The target was the ribosomal protein eL8/eL30/eS12/Gadd45 domain-containing protein from Nematocida.

Target sequence: MEMNLQQGENAMTTTQASESMCISSLKVGGMVKGFRQVTKSLIGGRSKLVIMSKEINERKMKDIIDGLVKQYDVPVLKVESHVELARYVGICKFDETGKIVKDAKCAVASIEDFGENTLGRDTLFGNMGLAE

Starting minibinder sequence: QTIPEIYAVVALELYLVPGFDILDEADFQAFKRRYRKMAGPRATLSDEELRREAREFFAVLHRLMRGNGNKFDEND

Backbone model:
């Protein structure tokens, strides 16, 4: 936002970029979801980005994920809620009015393959410095 | 990495070894050796403290890895 000299028409918001990145990854089957899959992906060296909900409040769970991303040098994108992350990774259902029919929650996800369209990824990495 | 992050990673890596049991003495000693190697001079926990921390991490791992890691739409 603040780095964009245009009227914002050619710039993605953080939310738009996150959606675009996750959609691209989903199209090629490049996303894993949930603590079990993410930890195995990290140890297996397949993770290129970890996405974490800020709502994670269990200290030992955070220590495991934070330790792994630091050990394997994987960048982290944090999102505001478990529900928001569930939406990005495609596990929420919507009715025809856009209302969530079944709430799902996802605490952590990982991208193993960004897919073909990397604009969302490039926006996030460029704008936010995602080496947390 | 912080010190808790170090033994959290050791715990996860050993959790994935078939048959590893943190309650077994030889397996605890393997955990301790690996933790001390990774933490180096910062490995200052007593054996009793390390047992407690390790057991707590394995309890968390047992819950999170056994659960529906692939079924997060159940609001776990």
């Amino acid at each position: 936002m603040e780095m964009n000299l245009q009227q914002g028409e050619n710039a993605m918001t953080t939310t738009q970029a996150s959606e675009s990145m996750c959609i691209s990854s989903l199209k090629v089957g490049g996303m894993v979801k949930g603590f079990r899959q993410v930890t195995k992906s990290l140890i297996g060296g397949r993770s290129k980005l970890v996405i974490m909900s800020k709502e994670i409040n269990e200290r030992k769970m955070k220590d495991i994920i934070d330790g792994l991303v630091k050990q394997y040098d994987v960048p982290v994108l944090k999102v505001e809620s478990h529900v928001e992350l569930a939406r990005y990774v495609g596990i929420c259902k919507f009715d025809e009015t856009g209302k969530i029919v079944k709430d799902a929650k996802c605490a952590v996800a990982s991208i193993e393959d960004f897919g073909e369209n990397t604009l969302g990824r490039d926006t996030l990495f460029g704008n936010m410095g995602l080496a947390e | 990495q912080t010190i808790p992050e170090i033994y959290a990673v050791v715990a996860l890596e050993l959790y994935l070894v078939p048959g590893f049991d943190i309650l077994d003495e030889a397996d605890f000693q393997a955990f301790k050796r690996r933790y001390r190697k990774m933490a180096g001079p910062r490995a200052t926990l007593s054996d009793e403290e390390l047992r407690r921390e390790a057991r707590e991490f394995f309890a968390v791992l047992h819950r999170l890895m056994r659960g529906n890691g692939n079924k997060f739409d159940e609001n776990d």

All structures and binding outcomes here were predicted by computation, and none was measured.

## Step 1: position 9

The change p.Val9Lys made predicted binding far weaker. In the binder's first helix, Val9 had rested against target Gly67 and Leu68, whereas the lysine variant could not be placed reliably on the target. A long, charged side chain probably suited this close, nonpolar contact poorly. The starting design remained the parent.

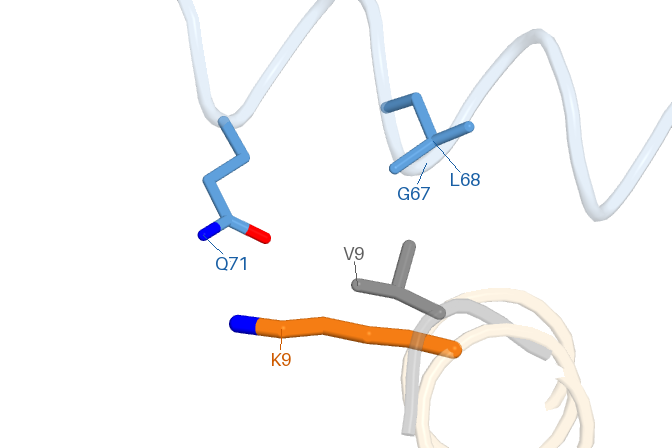
Binder p.Val9Lys beside target Gly67, Leu68 and Gln71, with the old side chain gray, the new one orange and target residues blue. Here and below, any dashes link polar atoms that lie close in one sampled model; the text counts only contacts that most of the models share.

## Step 2: positions 69 and 75

With p.Gly69Asp/p.Asn75Asp, the design ranked about level with the parent, which was kept. Both positions lay in the binder's C-terminal loop and had made no lasting contact. Asp69 only grazed target Gly34 and Asp75 found no steady partner, so the added charges apparently had little to act on.

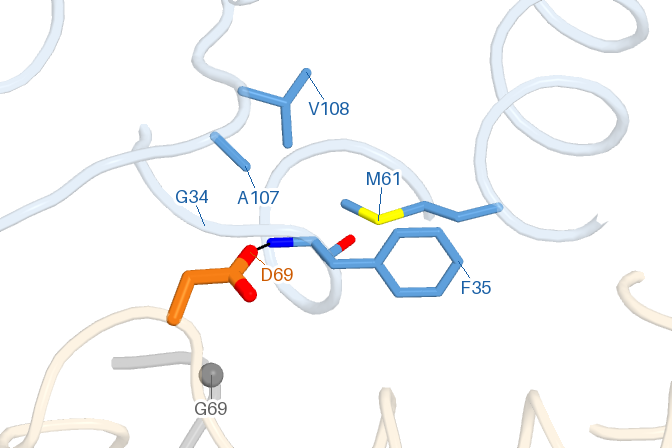
Binder p.Gly69Asp near target Gly34, Phe35, Met61, Ala107 and Val108, with the old binder overlaid on the new pose.

## Step 3: position 76

Predicted binding was essentially unchanged by p.Asp76Asn, and the parent stayed. The binder's last residue held no steady contact with the target as either the acid or the amide, which probably explains why removing its side-chain charge mattered so little.

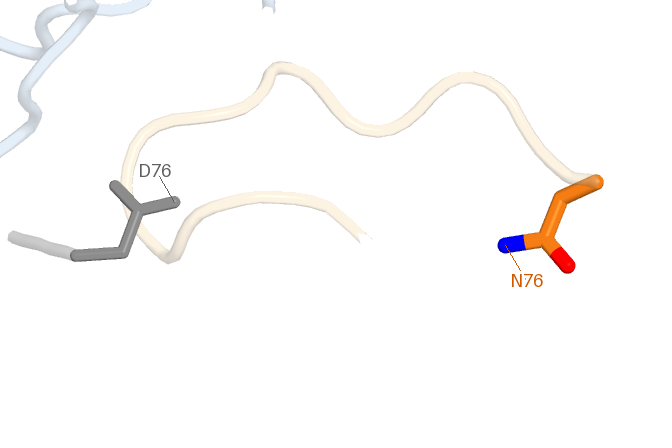
Binder p.Asp76Asn, with the old binder overlaid on the new pose and no target residue near enough to draw.

## Step 4: positions 5 and 63

The pair p.Glu5Ala/p.Arg63Asp ranked far worse and was dropped. Binder Glu5, in helix 1, had lain along target Asp63, Asp66 and Gly67 and formed a salt bridge with target Lys70. Binder Arg63, in helix 3, had paired with target Glu58. The variant had no dependable placement. Alanine could not keep the first bridge and aspartate would be expected to repel Glu58, but the two effects were not separated.

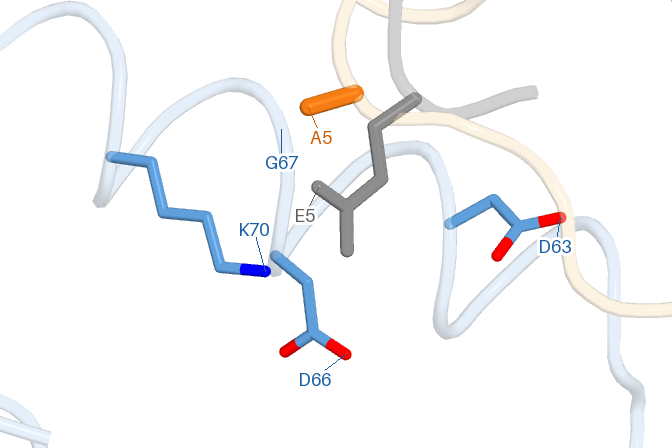
Binder p.Glu5Ala beside target Asp63, Asp66, Gly67 and Lys70, with the variant overlaid on the parent's pose.

## Step 5: positions 12 and 13

Together, p.Leu12Tyr/p.Glu13Tyr were predicted to impair binding severely and were not kept. In helix 1, binder Leu12 had nestled against target Thr39, Ile43 and Leu68, while binder Glu13 had hydrogen-bonded to target Gln71. No trustworthy complex emerged with the tyrosines. Their bulky rings may have crowded the facing target helices, though either change could have been responsible.

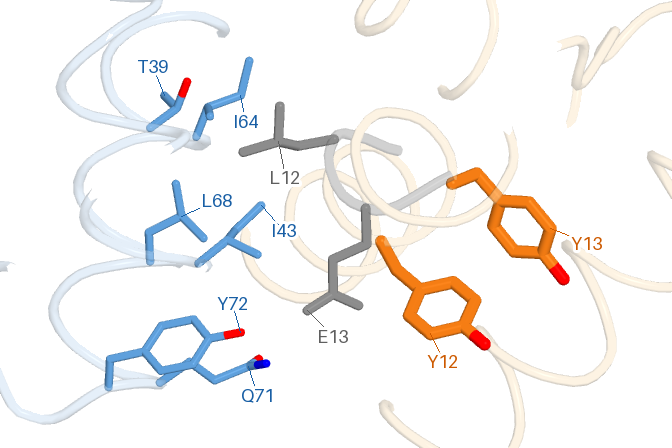
Binder p.Leu12Tyr/p.Glu13Tyr overlaid on the parent's pose, among target Thr39, Ile43, Ile64, Leu68, Gln71 and Tyr72.

## Step 6: position 13

Predicted binding was weaker with p.Glu13Gly, so the parent stood. Glycine gave up the hydrogen bond to target Gln71 and made no lasting contact in its place. Binder Glu56 also stopped packing against target Lys60, while binder Glu5 no longer sat close to the like charge of target Asp63. The missing bond and glycine's tendency to loosen a helix were both plausible causes.

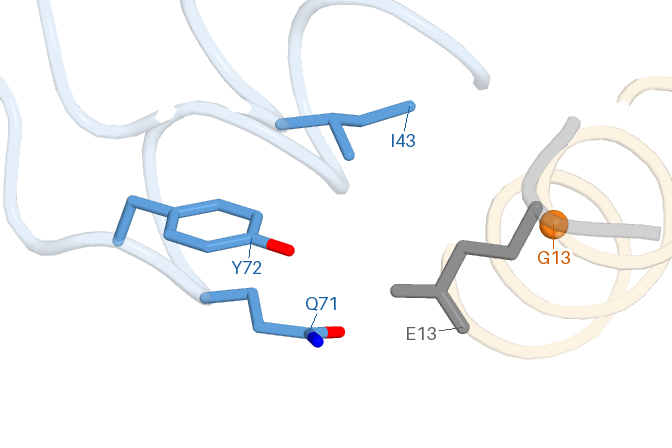
Binder p.Glu13Gly with target Ile43, Gln71 and Tyr72.

## Step 7: positions 57 and 64

The helix 3 changes p.Phe57Leu/p.Leu64Pro ranked worse and were set aside. Binder Phe57 had covered target Lys60, Asp63 and Ile64, of which leucine reached only Lys60. Binder Pro64 lost its predecessor's contacts with target Phe35 and Met61. The binder shifted, its Met65 losing contact with target Phe35 and a backbone hydrogen bond to target Arg36, while its Phe72 met target Met61 and Ala107. Reduced nonpolar contact and a helix distorted by proline could each have contributed.

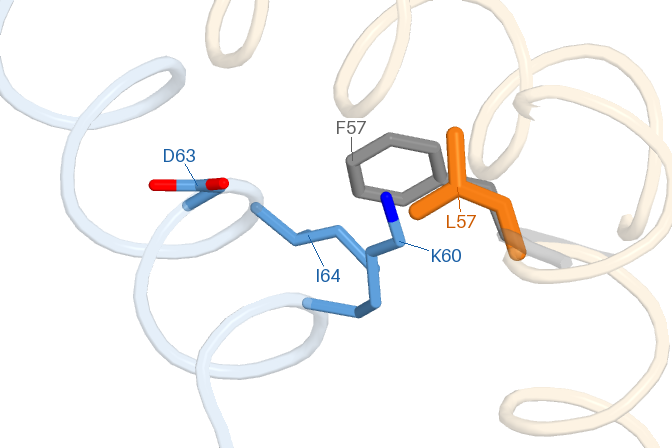
Binder p.Phe57Leu next to target Lys60, Asp63 and Ile64.

## Step 8: positions 8 and 76

The pair p.Ala8Gly/p.Asp76Asn was predicted to improve binding, and this design became the parent. In helix 1, binder Ala8 had pressed against target Asp63 and Ile64. Gly8 only brushed Ile64, which binder Leu12 now reached. In the tail, binder Asn76 lay against target Met61 and made a backbone-to-backbone hydrogen bond with target Ala107.

Since p.Asp76Asn alone had been neutral in step 3, the gain appeared to need Gly8, by itself or in combination. Removing a methyl group may have let helix 1 settle closer to the target.

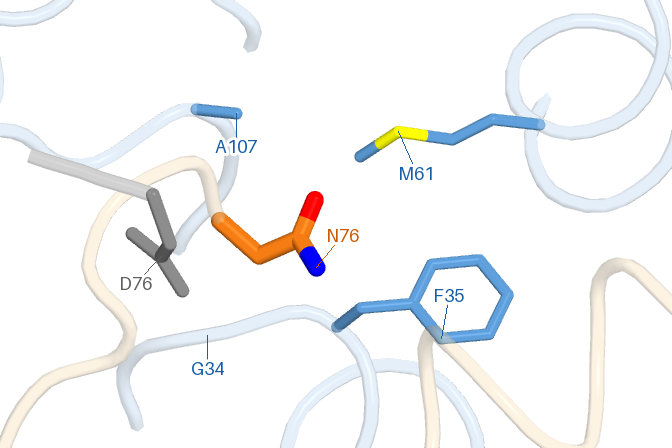
Binder p.Asp76Asn near target Gly34, Phe35, Met61 and Ala107, with the old binder overlaid on the new pose.

## Step 9: positions 5 and 73

Against the new parent, p.Glu5Gly/p.Asp73Leu ranked worse and was not retained. Binder Gly5 lacked the salt bridge to target Lys70 and only skimmed target Asp63 and Gly67. In the tail, binder Asp73 had lightly touched target Gly34, Phe35 and Arg36, and leucine grazed just Gly34. Binder Glu13 gained a hydrogen bond to target Tyr72, and binder Val60 left target Glu58. The lost Glu5 contacts seemed the likelier cause, though neither change was tested alone.

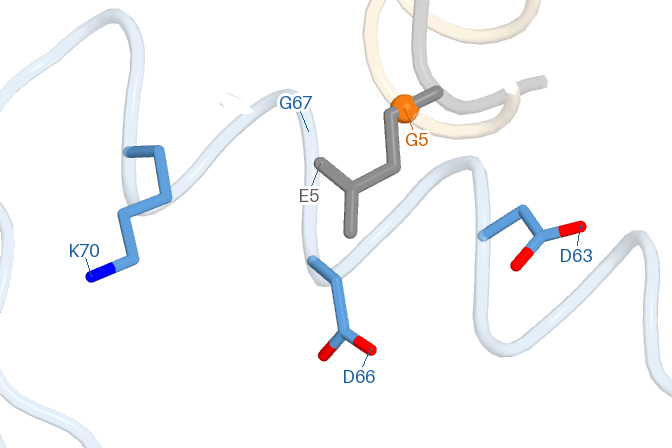
Binder p.Glu5Gly with target Asp63, Asp66, Gly67 and Lys70.

## Step 10: positions 5 and 64

Predicted binding was far weaker after p.Glu5Lys/p.Leu64Ile, and the parent was kept. The variant could not be positioned with confidence, so any explanation was tentative. Binder Lys5 might have suited target Asp63 and Asp66, but would have faced a like charge in target Lys70. At binder position 64, isoleucine's branching near the backbone may have disturbed the fit against target Phe35 and Met61.

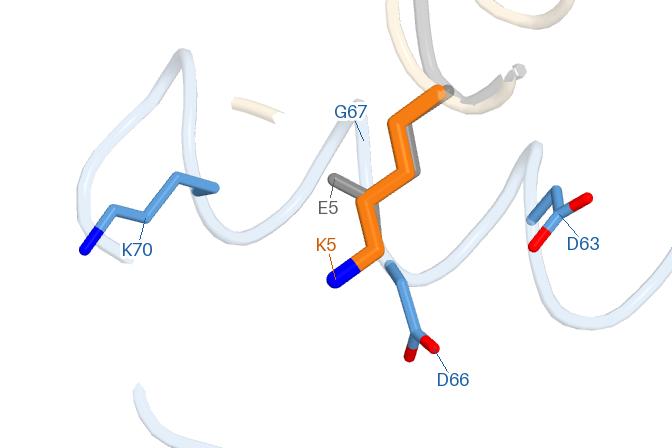
Binder p.Glu5Lys beside target Asp63, Asp66, Gly67 and Lys70.

## Step 11: positions 57 and 76

The design carrying p.Phe57Asp/p.Asn76Gly ranked about the same and did not replace the parent. Binder Asp57 exchanged the ring's broad packing for a salt bridge with target Lys60, which lost its bridge to binder Glu53 and its packing with binder Glu56. Binder Gly76 left target Met61 and Ala107 and just grazed target Lys33. Meanwhile binder Glu13 reached target Ile43 and Tyr72, and binder Leu16 met target Lys40. These gains along helix 1 may have offset the losses.

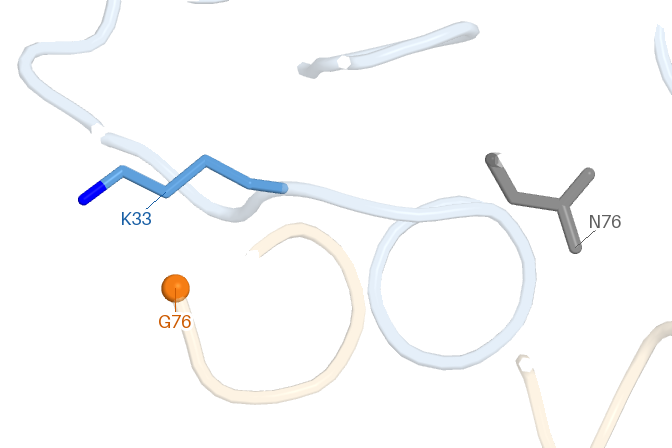
Binder p.Asn76Gly near target Lys33, with the old binder overlaid on the new pose.

## Step 12: positions 5 and 57

Introducing p.Glu5Trp/p.Phe57Tyr was predicted to impair binding greatly, and both changes were discarded. No reliable bound arrangement was found. Tryptophan put a large, uncharged ring where binder Glu5 had paired with target Lys70, and tyrosine added a hydroxyl to the ring facing target Lys60, Asp63 and Ile64. The first was the larger chemical change, but their shares were unknown.

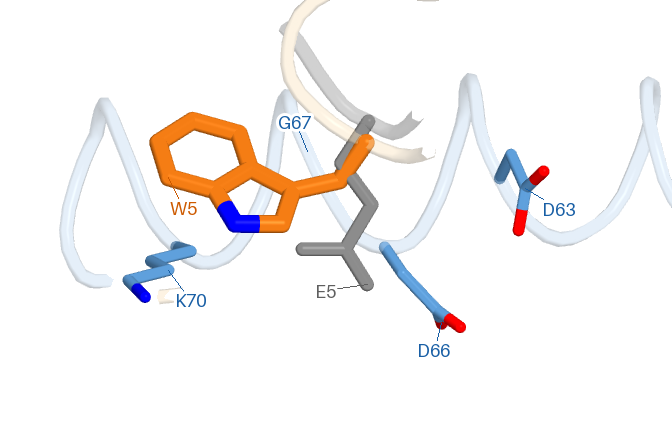
Binder p.Glu5Trp among target Asp63, Asp66, Gly67 and Lys70.

## Step 13: positions 12 and 74

With p.Leu12Val/p.Glu74Asp, predicted binding hardly moved, and the parent stayed. Binder Val12 kept target Thr39, Ile64 and Leu68 but lost Ile43. Binder Asp74 rested on target Lys105, which glutamate had only brushed. The pose shifted, and the trade seen in step 11 recurred: binder Glu13 and Leu16 gained contacts, while binder Glu53 and Glu56 lost some with target Lys60. The effects may have roughly cancelled.

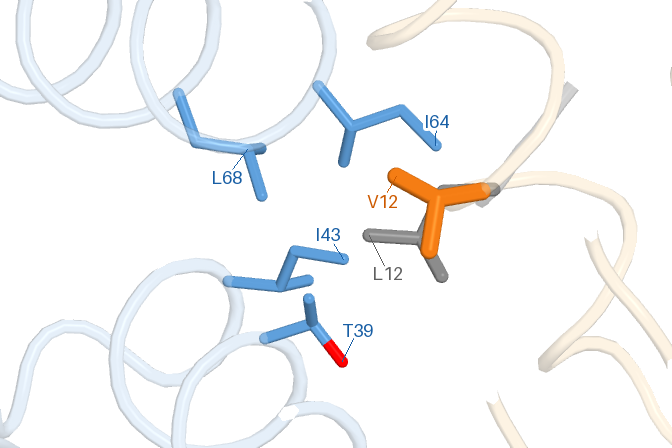
Binder p.Leu12Val with target Thr39, Ile43, Ile64 and Leu68.

## Step 14: position 1

The change p.Gln1Asn ranked worse and was dropped. At the binder's N-terminus, Gln1 had leaned on target Lys70 and hydrogen-bonded to both target Gln71 and the backbone of target Gly67. Asparagine kept all but the bond to Gln71, probably because it is one methylene shorter. Binder Glu5 also lost its close approach to the charge of target Asp63.

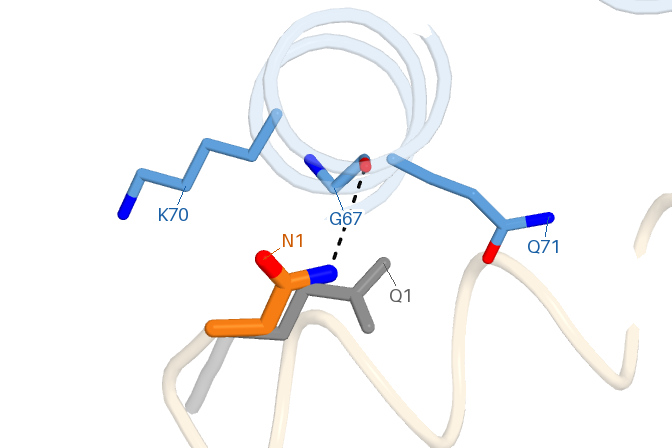
Binder p.Gln1Asn beside target Gly67, Lys70 and Gln71.

## Step 15: position 57

Weaker predicted binding followed p.Phe57Glu, which was not carried forward. Binder Glu57 lay against target Lys60 and formed a salt bridge with it, but lost the ring's contacts with target Asp63 and Ile64. As the pose shifted, binder Glu13 and Leu16 again gained contacts and binder Glu53 and Glu56 lost some. The pattern closely resembled step 11, where aspartate came with a second change and the ranking held. The contacts did not explain the difference.

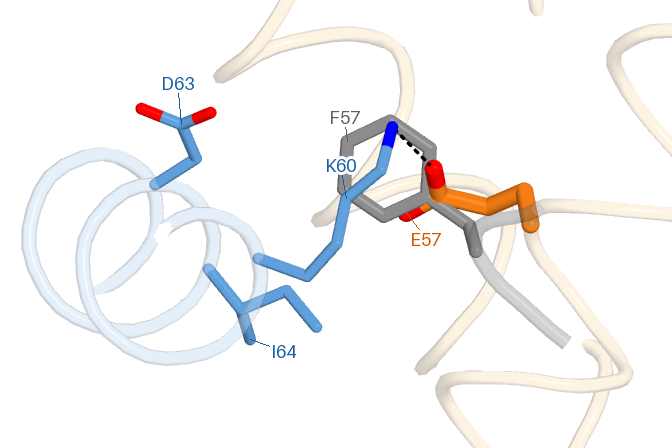
Binder p.Phe57Glu next to target Lys60, Asp63 and Ile64.

## Step 16: position 12

With p.Leu12Ala, predicted binding was far stronger, and the variant became the parent. Binder Leu12 had sat against target Thr39, Ile43, Ile64 and Leu68, all of which alanine touched only lightly. Its neighbours gained instead: binder Val9 reached target Gln71, and binder Glu13 lay against target Ile43 and hydrogen-bonded to target Tyr72. Binder Glu53 lost its bridge to target Lys60, and binder Val60 left target Glu58.

A small, helix-favoring residue may have let helix 1 seat better. That would fit the results for the pairs containing tyrosine and valine here, although similar Glu13 contacts had appeared earlier without any gain.

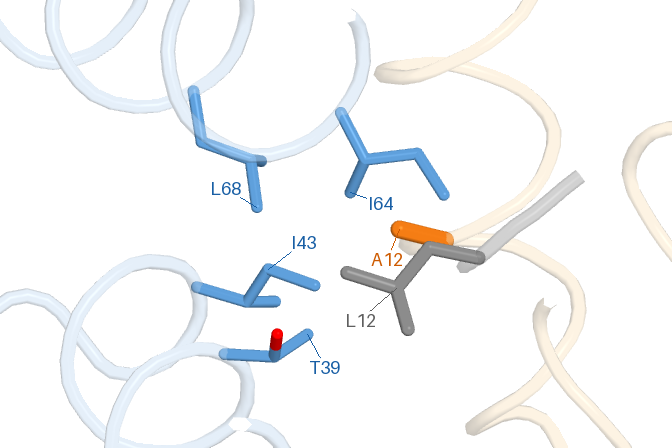
Binder p.Leu12Ala among target Thr39, Ile43, Ile64 and Leu68.

## Step 17: position 1

The p.Gln1Tyr variant ranked far worse than the new parent and was discarded. Binder Tyr1 lay against target Lys70 and Gln71 and hydrogen-bonded to the latter's side chain and backbone, but lost the bond to the backbone of target Gly67. Binder Glu5 again drew away from the charge of target Asp63. Together with step 14, this suggested that glutamine's value lay in reaching Gly67 and Gln71 at once.

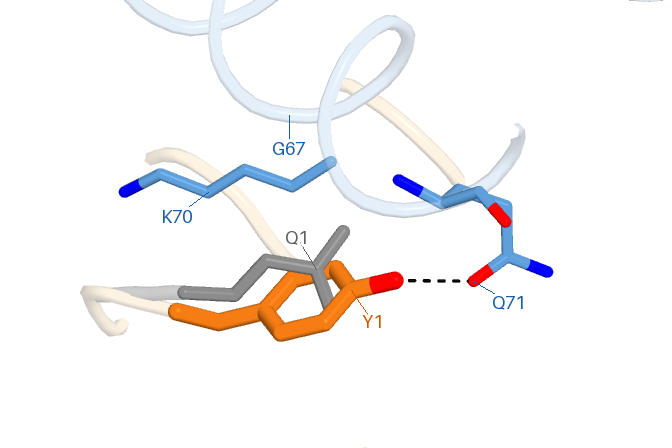
Binder p.Gln1Tyr with target Gly67, Lys70 and Gln71.

## Step 18: position 72

The change p.Phe72Tyr left predicted binding much as it was, and the parent was retained. In the binder's tail, Phe72 had made only glancing contact with target Lys105 and Cys106, and tyrosine made none that lasted. There was apparently little to lose here.

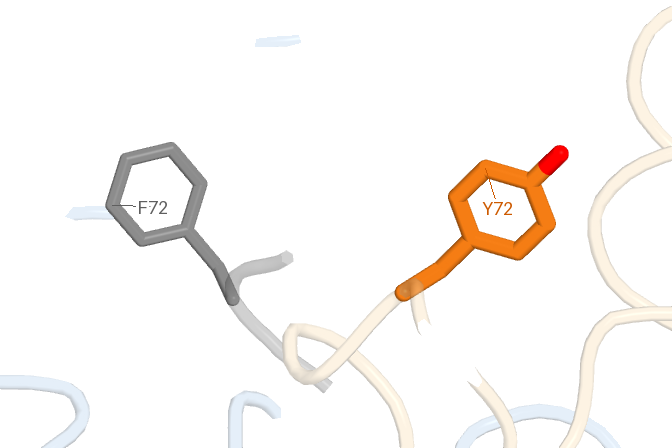
Binder p.Phe72Tyr, with the old binder overlaid on the new pose and no target residue close enough to show.

## Step 19: positions 5 and 57

The pair p.Glu5Val/p.Phe57Tyr was predicted to impair binding sharply and was not kept. Binder Val5 still touched target Asp66 and Gly67 but lost Asp63 and the salt bridge to Lys70. Binder Gln1 also let go of target Gly67, Lys70 and Gln71. Binder Tyr57 preserved the ring's contacts and added a hydrogen bond to target Asp63. The losses pointed toward position 5, although the tyrosine was never tested alone.

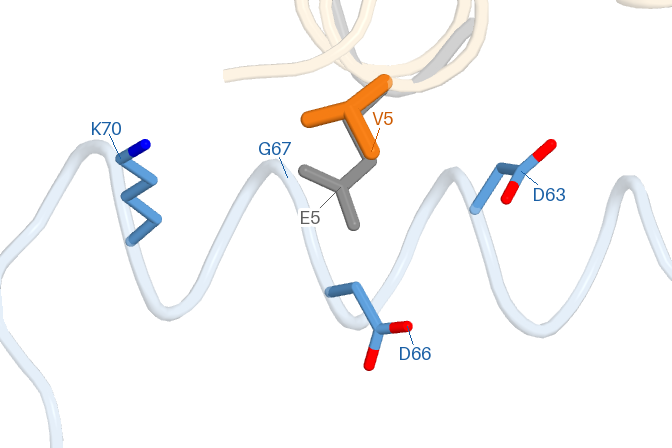
Binder p.Glu5Val beside target Asp63, Asp66, Gly67 and Lys70.

## The final design

The best design was that of step 16, which carried p.Ala8Gly/p.Leu12Ala/p.Asp76Asn. It ranked far better than the start, and its interface was predicted with confidence.

Final sequence: QTIPEIYGVVAAELYLVPGFDILDEADFQAFKRRYRKMAGPRATLSDEELRREAREFFAVLHRLMRGNGNKFDENN

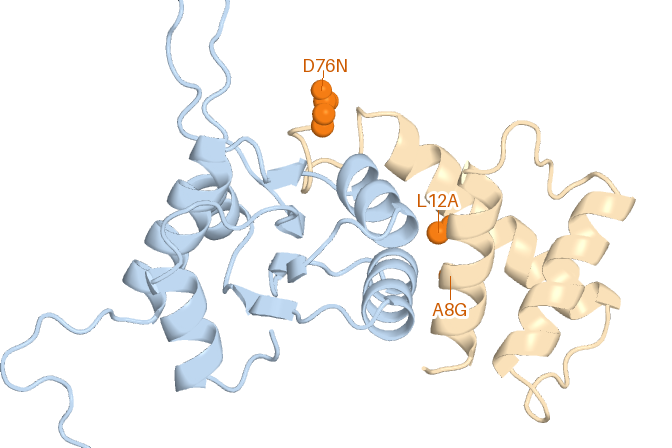
The whole final complex, with the target pale blue, the binder pale orange and the side chains that differ from the start as orange spheres.

## What the predictions favored

Along binder helix 1, the predictions favored small residues facing the target: glycine at 8, valine at 9 and alanine at 12. Polar anchors flanked them. Binder Gln1 spanned target Gly67 and Gln71, binder Glu5 paired with target Lys70 despite the nearby aspartates, and binder Glu13 bonded to target Tyr72. Binder Leu16 extended this face to target Lys40 and Ile43.

On binder helix 3, the favored design kept nonpolar Phe57, Leu61, Leu64 and Met65 over the patch formed by target Phe35, Met61 and Ile64. Binder Glu56 and Arg63 supplied opposite charges for target Lys60 and Glu58. Support for these choices came mostly from contacts and paired changes. Changes confined to the binder's tail made little difference.

The predictions argued against asparagine or tyrosine at binder position 1, lysine at 9, glycine at 13 and glutamate at 57. With less certainty, because the changes came in pairs, they also disfavored replacing Glu5, placing bulky rings at 12 and 13, reversing the charge at 63, and putting proline or isoleucine at 64.